Designing a nanobody against glutaredoxin-3

The target is glutaredoxin-3 from Pseudomonadota: MSLKIVVYSKSACPQCESAKMLLKTRSLAYEEIKIDDEAERMAFYEKCGPSVRQMPQVFINDQRVGGLAGLQAALAQLSQ

The starting binder is a nanobody: EVQLVESGGGLVQAGGSLRLSCVASGITSSDNNLAWYRQPPGNERDWVATIGPAFIAYADSVKGRFTVSRDNAKNTLYLQMNSLEPEDTATYYCWDDDTVIWGQGTLVTVSS

Predicted structure:
Amino acid sequence: MSLKIVVYSKSACPQCESAKMLLKTRSLAYEEIKIDDEAERMAFYEKCGPSVRQMPQVFINDQRVGGLAGLQAALAQLSQ
Amino acid sequence: EVQLVESGGGLVQAGGSLRLSCVASGITSSDNNLAWYRQPPGNERDWVATIGPAFIAYADSVKGRFTVSRDNAKNTLYLQMNSLEPEDTATYYCWDDDTVIWGQGTLVTVSS
């Protein structure tokens, strides 16, 4: 079963770069969707959840795992 | 506004234990991921553990020694650290994945 990984990001985002590097180090393919427009980004955050205020936001198989900390946890669980 | 305040750090002998706390204010959801990171002297901030609705997970270097937990009624994140080693010396930070803030950190020094 292949993983579908999507990283929502923005410019000037060190933790977005860390998330992408983590995926690259694990040789995991991902799609990046960069949202630099502030209005679009705020609308995206609202769709993600009531307290979401930062990038990155990572989805694995269409389920939101969260930001960098959520991604690190999800990958640790996969330990494959 | 969200604030994170870490406490519980200190000086401890190798083999000892400490329990860190992180009190959060302004967080309105229990669906967020909360995490501990640490920054050893002169090094980058490293991931330690995450607790969230889908996951509880640890960095390999702390598995079996550290336990992360949370008390949503108190908006508090905990890190129980056992069998401490000098390599665990760092400033420990809590982190909320859905916000843009770090706490101020709490220093843990493990002497040999």
């Amino acid at each position: 079963m292949s993983l579908k990984i999507v990283v929502y990001s923005k410019s000037a985002c060190p933790q977005c770069e860390s998330a992408k590097m983590l995926l690259k180090t694990r040789s995991l393919a991902y799609e990046e969707i960069k949202i630099d427009d502030e209005a679009e980004r705020m609308a995206f955050y609202e769709k993600c959840g009531p307290s979401v205020r930062q990038m990155p936001q990572v989805f694995i198989n269409d389920q939101r795992v969260g930001g960098l900390a959520g991604l690190q946890a999800a990958l640790a669980q996969l330990s494959q | 506004e969200v604030q994170l305040v870490e406490s519980g750090g200190g000086l401890v002998q190798a083999g000892g234990s400490l329990r860190l706390s992180c009190v959060a204010s302004g967080i309105t959801s229990s669906d967020n991921n909360l995490a501990w990171y640490r920054q050893p002297p002169g090094n980058e901030r490293d991931w330690v553990a995450t607790i969230g609705p889908a996951f509880i997970a640890y960095a390999d270097s702390v598995k079996g020694r550290f336990t992360v937990s949370r008390d949503n009624a108190k908006n508090t994140l905990y890190l129980q650290m056992n069998s401490l080693e000098p390599e665990d010396t760092a400033t420990y930070y809590c982190w909320d994945d859905d916000t843009v803030i770090w706490g101020q950190g709490t220093l843990v020094t493990v002497s040999s």

The target's site spans a loop from Ser51 to Gln54, a strand carrying Arg64 and Val65, and the stretch from Gly67 into the helix running from Leu68 to Leu78. Initially, the binder's CDR3 meets the loop and the start of the helix, CDR2 and the framework lie along the helix, and CDR1 reaches the strand. Numbering is sequential along each chain and follows no antibody scheme.

Every structure and outcome here is computed, and none comes from an experiment. Each step mutates the binder and is compared with the working design, the best one so far.

Step 1. What happens with Asn33→Val + Thr99→Leu, in CDR1 and CDR3? Result: The pair is disfavored by the calculation. Valine cannot keep Asn33's hydrogen bond to the backbone of the target's Val65. Leu99 packs against the target's Ser51, and the binder's Asn32 gains a hydrogen bond there, but its Phe55 loses packing with the target's Val65 and Ala74. The losses apparently outweigh the gains.

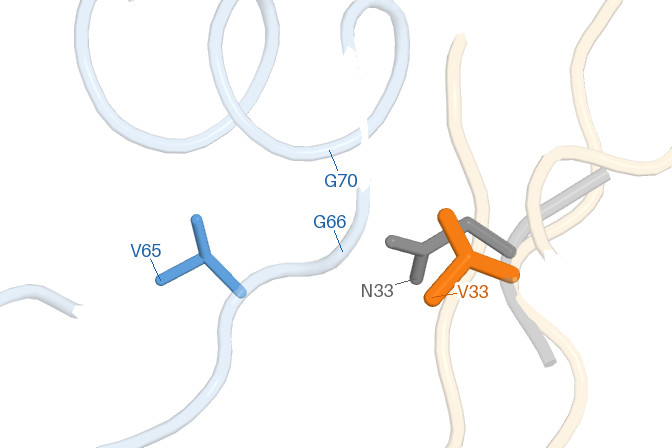
Asn33→Val beside the target's Val65, Gly66 and Gly70, with the old side chain gray, the new one orange and target residues blue. The close-ups each come from a single predicted structure, whose polar contacts are dashed; some don't hold up in repeat predictions, and the text doesn't count them.

Step 2. How does the binder respond to Ile56→Thr + Ala57→Gly in CDR2, with Val100→Ala in CDR3? Result: This is a predicted gain, and it becomes the working design. Thr56 keeps the backbone hydrogen bond to the target's Gln77, and Ala100 still rests against its Gln54. Gly57 gives up packing on the target's Ala73, while the binder's Phe55 now reaches Leu78. Smaller side chains may let the binder settle closer, though no mutation can be credited alone.

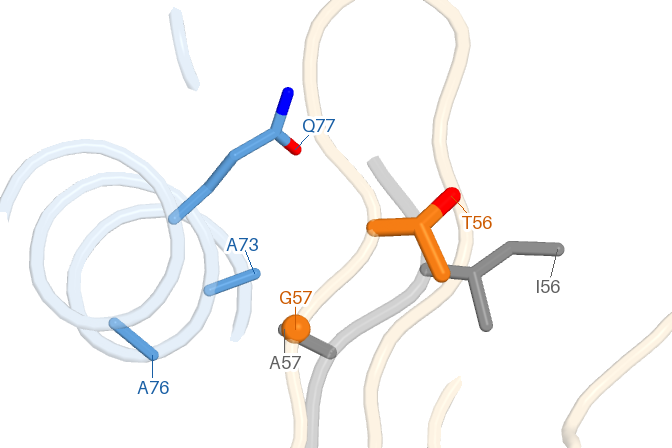
Ala57→Gly and Ile56→Thr near the target's Ala73, Ala76 and Gln77.

Step 3. What does Asn33→Val + Thr99→Leu do in this background? Result: The pair is now predicted to improve binding and is carried forward. Position 33 again loses its bond to the target's Val65, and position 99 keeps packing on Ser51 but loses its contacts with Arg53. These losses do not explain the gain. The reversal from step 1 shows that a mutation's effect can depend on the rest of the binder.

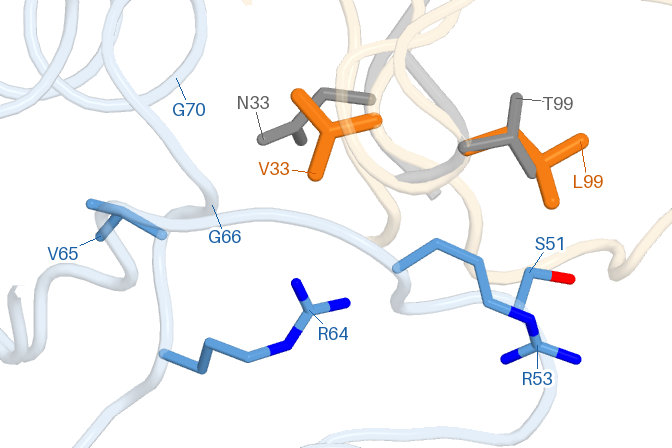
Asn33→Val and Thr99→Leu with the target's Ser51, Arg53, Arg64, Val65, Gly66 and Gly70.

Step 4. What follows from Ser29→Thr in CDR1, with Thr56→Arg + Gly57→Phe in CDR2? Result: The variant scores far below the working design. Thr29 and Arg56 make no steady target contact, where their predecessors made only faint ones. Phe57 adds packing against the target's Ala73 and Gln77, yet a ring in place of glycine may crowd the helix. More contact need not mean a better fit.

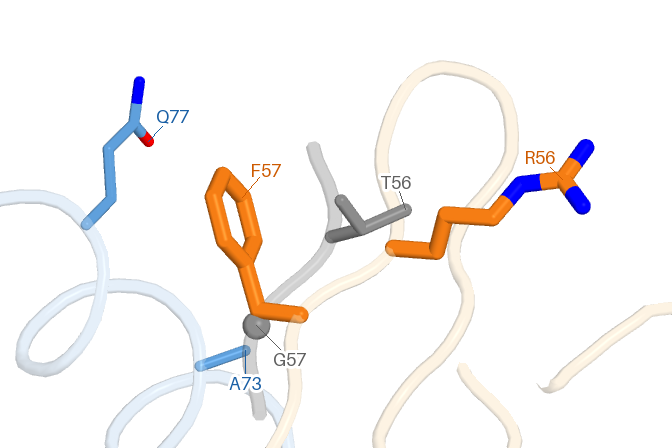
Gly57→Phe and Thr56→Arg beside the target's Ala73 and Gln77.

Step 5. How does Thr28→Ile + Asn32→Asp + Ala100→Gly compare? Result: The set is predicted to be tolerated, with no clear gain, and is not kept. In CDR1, Ile28 loses a marginal contact with the target's Ser51, while Asp32 hydrogen-bonds to that serine as asparagine did. Gly100 only grazes the target's Gln54, and the binder's Asp97 loses a hydrogen bond to it. New packing between the binder's Trp95 and the target's Gln15 may compensate.

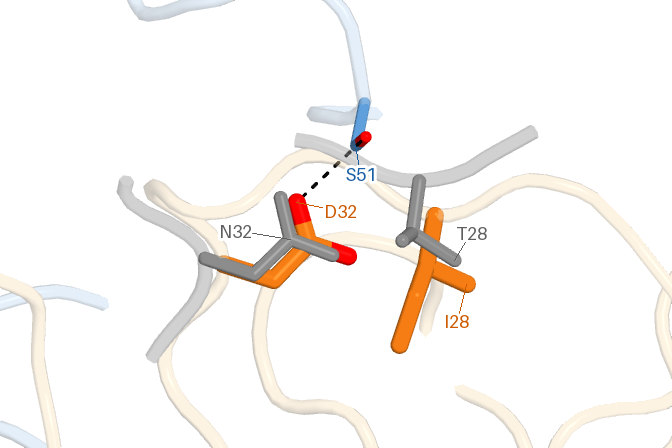
Asn32→Asp and Thr28→Ile near the target's Ser51.

Step 6. What comes of Thr50→Ser in CDR2, paired with Ala100→Leu? Result: The calculation strongly disfavors the pair. Serine keeps the hydrogen bond to the backbone of the target's Ala69 but, lacking threonine's methyl group, no longer packs against Ala69 and Ala73. Leu100 still meets the target's Gln54, while the binder's Asp98 loses packing on Ser51. Leucine's bulk may disturb CDR3, but this step cannot separate the two effects.

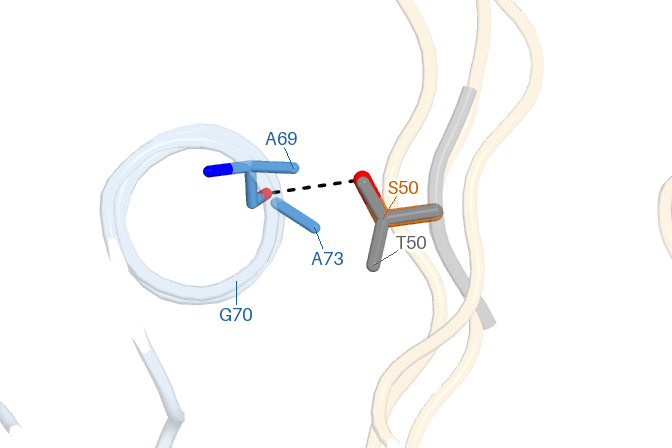
Thr50→Ser beside the target's Ala69, Gly70 and Ala73.

Step 7. What about Asp31→Glu + Gly57→Ile + Leu99→Tyr, one mutation in each CDR? Result: The predicted loss is large. Glu31 loses a faint contact with the target's Arg64, Tyr99 adds packing on Arg53, and Ile57 presses against Ala73 and Gln77. Meanwhile the binder's Phe55 loses its packing on Val65 and Ala73. As in step 4, a side chain at 57 may keep CDR2 from seating well.

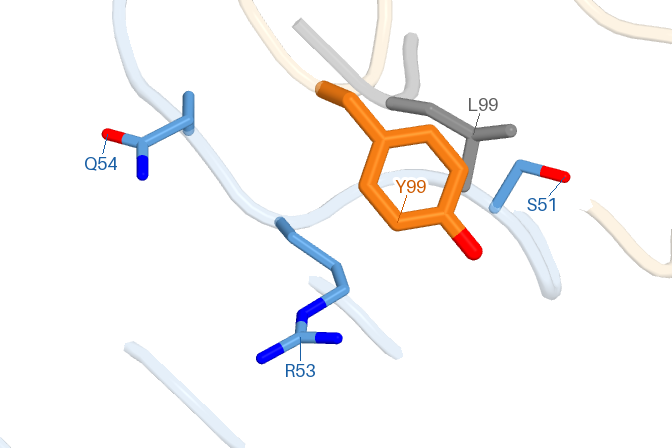
Leu99→Tyr with the target's Ser51, Arg53 and Gln54.

Step 8. What is the effect of Asp97→Glu + Asp98→Gly in CDR3? Result: The pair is predicted to impair binding severely. Glu97 still hydrogen-bonds to the target's backbone around Gly67 to Gly70, though its side chain no longer bonds to Gln54. Gly98 retains the backbone bond with the target's Arg53 but loses the salt bridge to Arg64 and the packing on Ser51 and Val52. Losing the Asp98 side chain is the likelier cause.

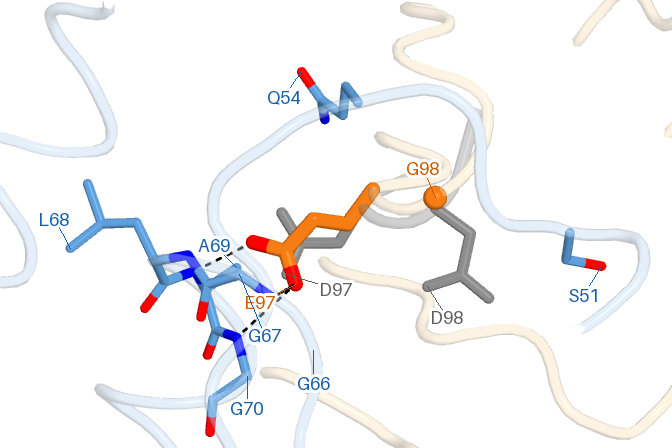
Asp97→Glu and Asp98→Gly with the target's Ser51, Gln54 and Gly66 through Gly70.

Step 9. Where does Ser29→Asn + Phe55→Tyr leave the design? Result: It scores above the working design and replaces it. Asn29 makes no steady contact, where serine brushed the target's Pro50 and Ser51. Phe55 packed against the target's Val65 and Ala73, and Tyr55 extends that packing to Ala74, Gln77 and Leu78. Fuller coverage of this largely nonpolar patch is the probable source of the gain, although the mutations came together.

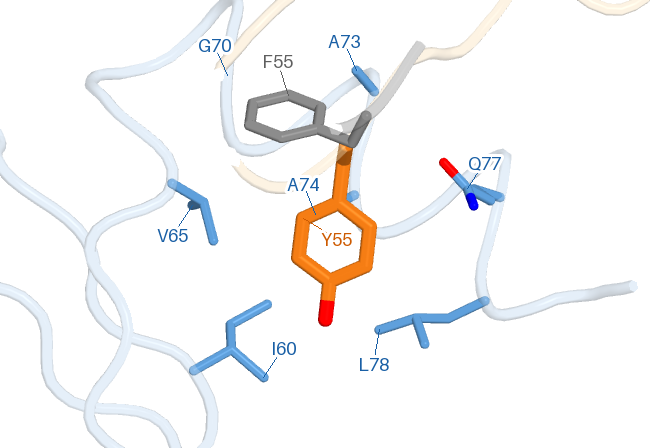
Phe55→Tyr among the target's Ile60, Val65, Gly70, Ala73, Ala74, Gln77 and Leu78.

Step 10. How does Ser30→Leu + Asn32→Tyr + Asp97→Leu fare? Result: It is predicted to be highly damaging, and no reliable complex emerges. Ser30 had no steady contact, and Asn32 bonded to the target's Ser51. Asp97 bonded to the target's Gln54 and to the backbone of Gly67, Ala69 and Gly70. The start of a helix exposes backbone NH groups that suit a carboxylate, and leucine's side chain cannot satisfy them, which plausibly explains much of the loss.

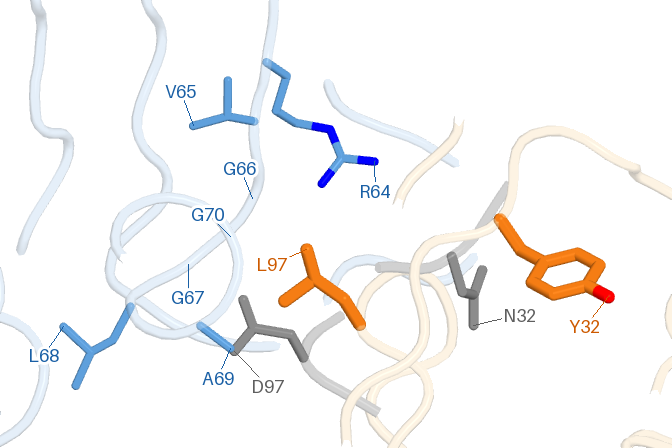
Asp97→Leu and Asn32→Tyr with the target's Arg64 through Gly70.

Step 11. What happens when Thr50→Ser + Asp97→Glu are combined? Result: The variant scores about level with the working design, which stays. Ser50 again keeps its hydrogen bond and sheds its packing. Glu97 gives up the side-chain bond to the target's Gln54 but holds the start of the helix, now including Leu68. Since both mutations are tolerated here, suspicion for steps 6 and 8 shifts toward Leu100 and Gly98, although the background has changed.

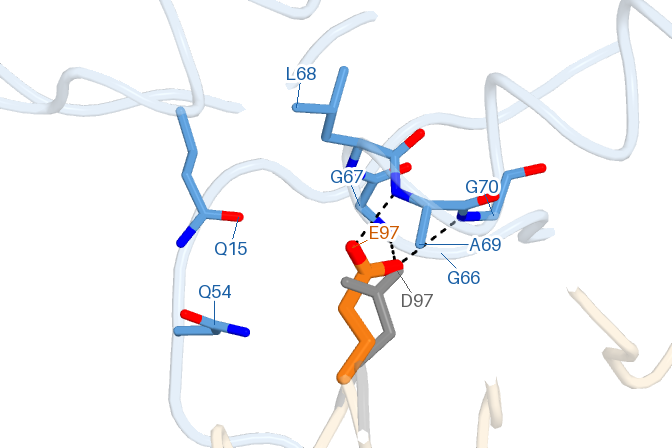
Asp97→Glu with the target's Gln15, Gln54 and Gly66 through Gly70.

Step 12. What does Tyr55→Phe + Ala100→Gly bring? Result: A predicted loss follows. Phe55 keeps the target's Val65 and Ala73 but lets go of Ala74, Gln77 and Leu78. Gly100 hardly reaches the target's Gln54, and the binder's Asp97 loses a hydrogen bond there. Because Gly100 was part of a neutral set in step 5, the change at 55 seems the likelier cause.

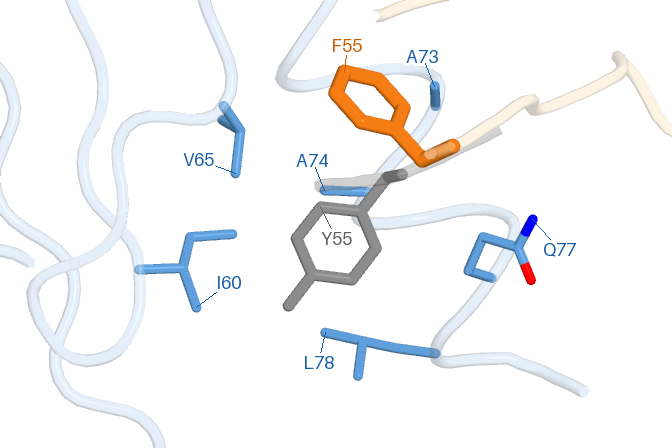
Tyr55→Phe with the target's Ile60, Val65, Ala73, Ala74, Gln77 and Leu78.

Step 13. What do we get from Thr50→Phe + Asp97→His + Ala100→Thr? Result: The set is heavily disfavored by the calculation, which cannot place the binder with confidence. Phenylalanine removes the hydroxyl that bonded to the target's Ala69, histidine removes the negative charge at the start of the helix, and threonine adds bulk beside Gln54. With no dependable structure, any of these could be responsible.

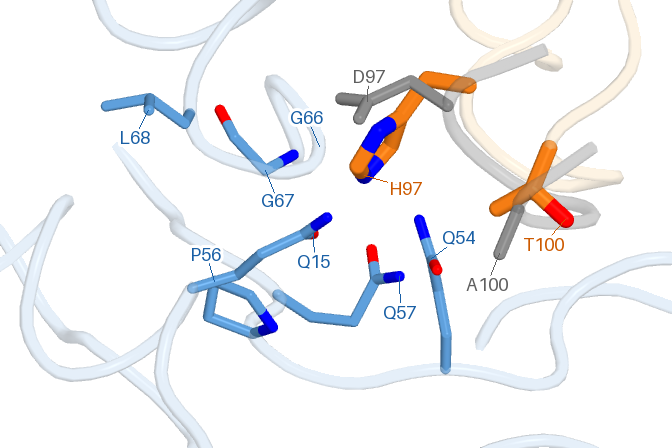
Asp97→His and Ala100→Thr with the target's Gln15, Gln54, Pro56, Gln57 and Gly66 through Leu68.

Step 14. How does the interface take Gly57→Thr + Asp97→Gln? Result: This is a large predicted loss, again without a trustworthy structure. Glutamine is nearly the shape of the tolerated glutamate but is uncharged, which suggests that the start of the target's helix needs the charge. However, Thr57 also adds a side chain where glycine skimmed the target's Ala73 and Ala76, so the cause remains uncertain.

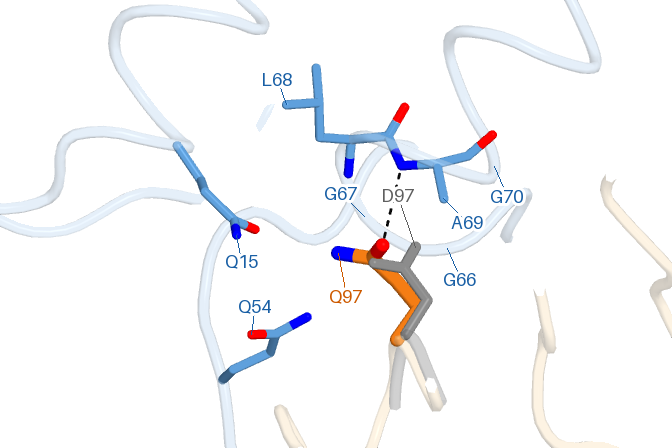
Asp97→Gln with the target's Gln15, Gln54 and Gly66 through Gly70.

Step 15. What difference does Asp31→Gln + Tyr58→Ala make? Result: The predicted effect is about neutral, and neither mutation is kept. Gln31 forms a hydrogen bond through its backbone to the target's Arg64, which Asp31 only brushed. Position 58 in CDR2 merely grazes the target's Ala76 with either residue. Both side chains appear peripheral.

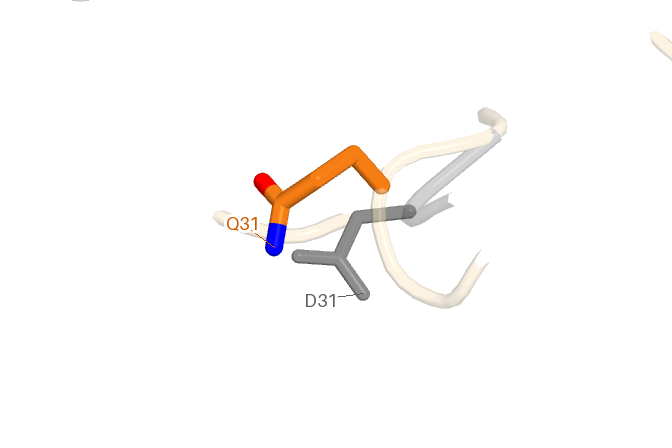
Asp31→Gln, with no target residue close enough to be drawn.

Step 16. And what of Asp31→Asn + Tyr55→Phe + Ala100→Gly? Result: This variant scores below the working design. Asn31 loses the faint contact with the target's Arg64. Otherwise step 12 repeats, with less coverage of the helix from position 55 and a looser hold on the target's Gln54. The change at 31 seems to matter little.

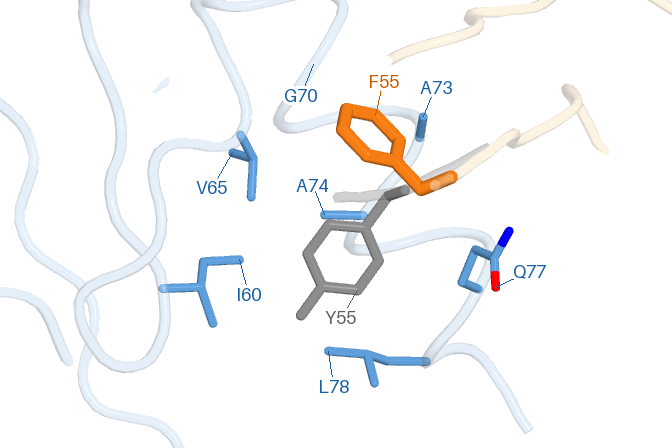
Tyr55→Phe among the target's Ile60, Val65, Gly70, Ala73, Ala74, Gln77 and Leu78.

Step 17. What is the outcome of Tyr55→Asp + Gly57→Asp? Result: Predicted binding is badly impaired, and the model finds no convincing arrangement. Tyr55 covered the target's Val65 and the helix face from Ala73 to Leu78, with Gly57 alongside. Burying carboxylates against this uncharged, largely nonpolar surface would probably cost their hydration and return little.

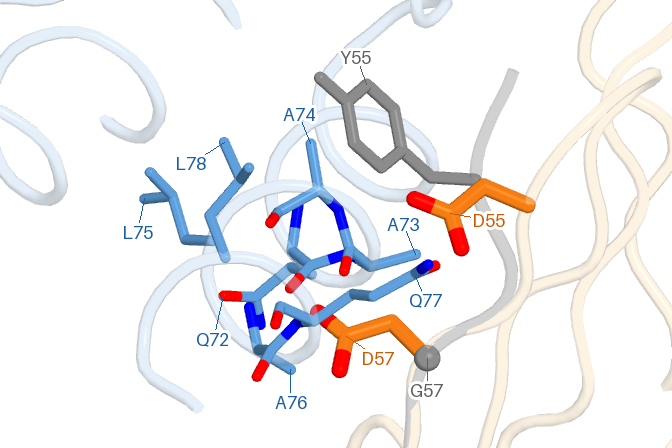
Tyr55→Asp and Gly57→Asp, laid onto the working design's pose, beside the target's Gln72 through Leu78.

Step 18. How does Ser30→Pro + Tyr55→Val + Thr56→Val compare? Result: The set is predicted to be tolerated but offers no advantage, so the working design stays. Pro30, like serine, makes no steady contact, and Val56 keeps the backbone bond to the target's Gln77. Val55 packs only against Ala73 and Ala74. The contacts do not explain why this smaller footprint costs so little, but an aromatic ring at 55 is evidently not essential in every setting.

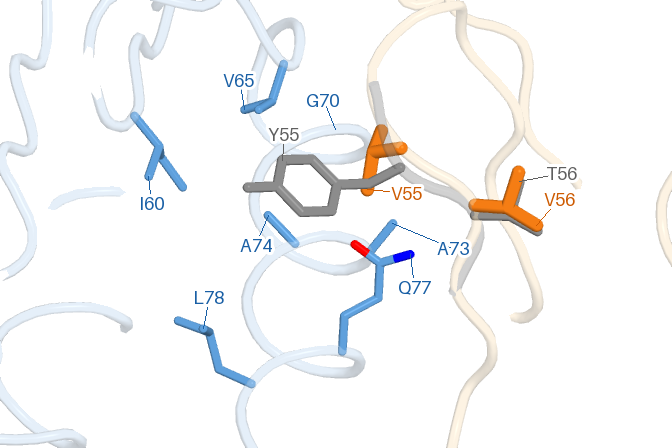
Tyr55→Val and Thr56→Val with the target's Ile60, Val65, Gly70, Ala73, Ala74, Gln77 and Leu78.

The best design is the one from step 9, carrying Ser29→Asn + Asn33→Val + Phe55→Tyr + Ile56→Thr + Ala57→Gly + Thr99→Leu + Val100→Ala. It scores far above the start, and its interface is predicted with confidence.

Its sequence is: EVQLVESGGGLVQAGGSLRLSCVASGITNSDNVLAWYRQPPGNERDWVATIGPAYTGYADSVKGRFTVSRDNAKNTLYLQMNSLEPEDTATYYCWDDDLAIWGQGTLVTVSS

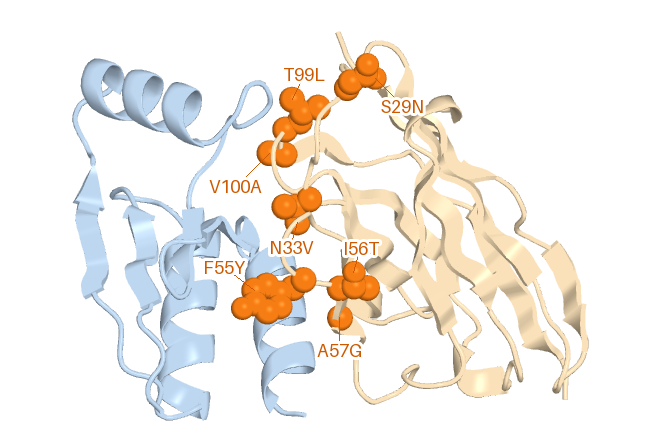
The whole final complex, with the target pale blue, the binder pale orange and side chains that differ from the start as orange spheres.

What does this target want from a binder? In CDR3, the predictions favor a carboxylate at 97, aspartate or glutamate, facing the target's backbone from Gly67 to Gly70. They also favor Asp98, which pairs with the target's Arg64 and rests against its loop. Leu99 suits the target's Ser51 in the final background, and a small residue, preferably alanine, suits position 100 beside Gln54.

Along the target's helix, the predictions favor a small hydroxyl side chain at binder position 50, glycine at 57, and an uncharged residue that packs well at 55, with tyrosine preferred to phenylalanine. Position 56 binds through its backbone and accepts threonine or valine, while the framework's Tyr37 and Trp47 add packing. Most CDR1 side chains appear to matter less.

The calculations argue against removing the charge at 97 or 98, adding bulk at 50, 57 or 100, and placing acids against the helix face. Because every mutation came in company, these preferences are inferences from recurring patterns.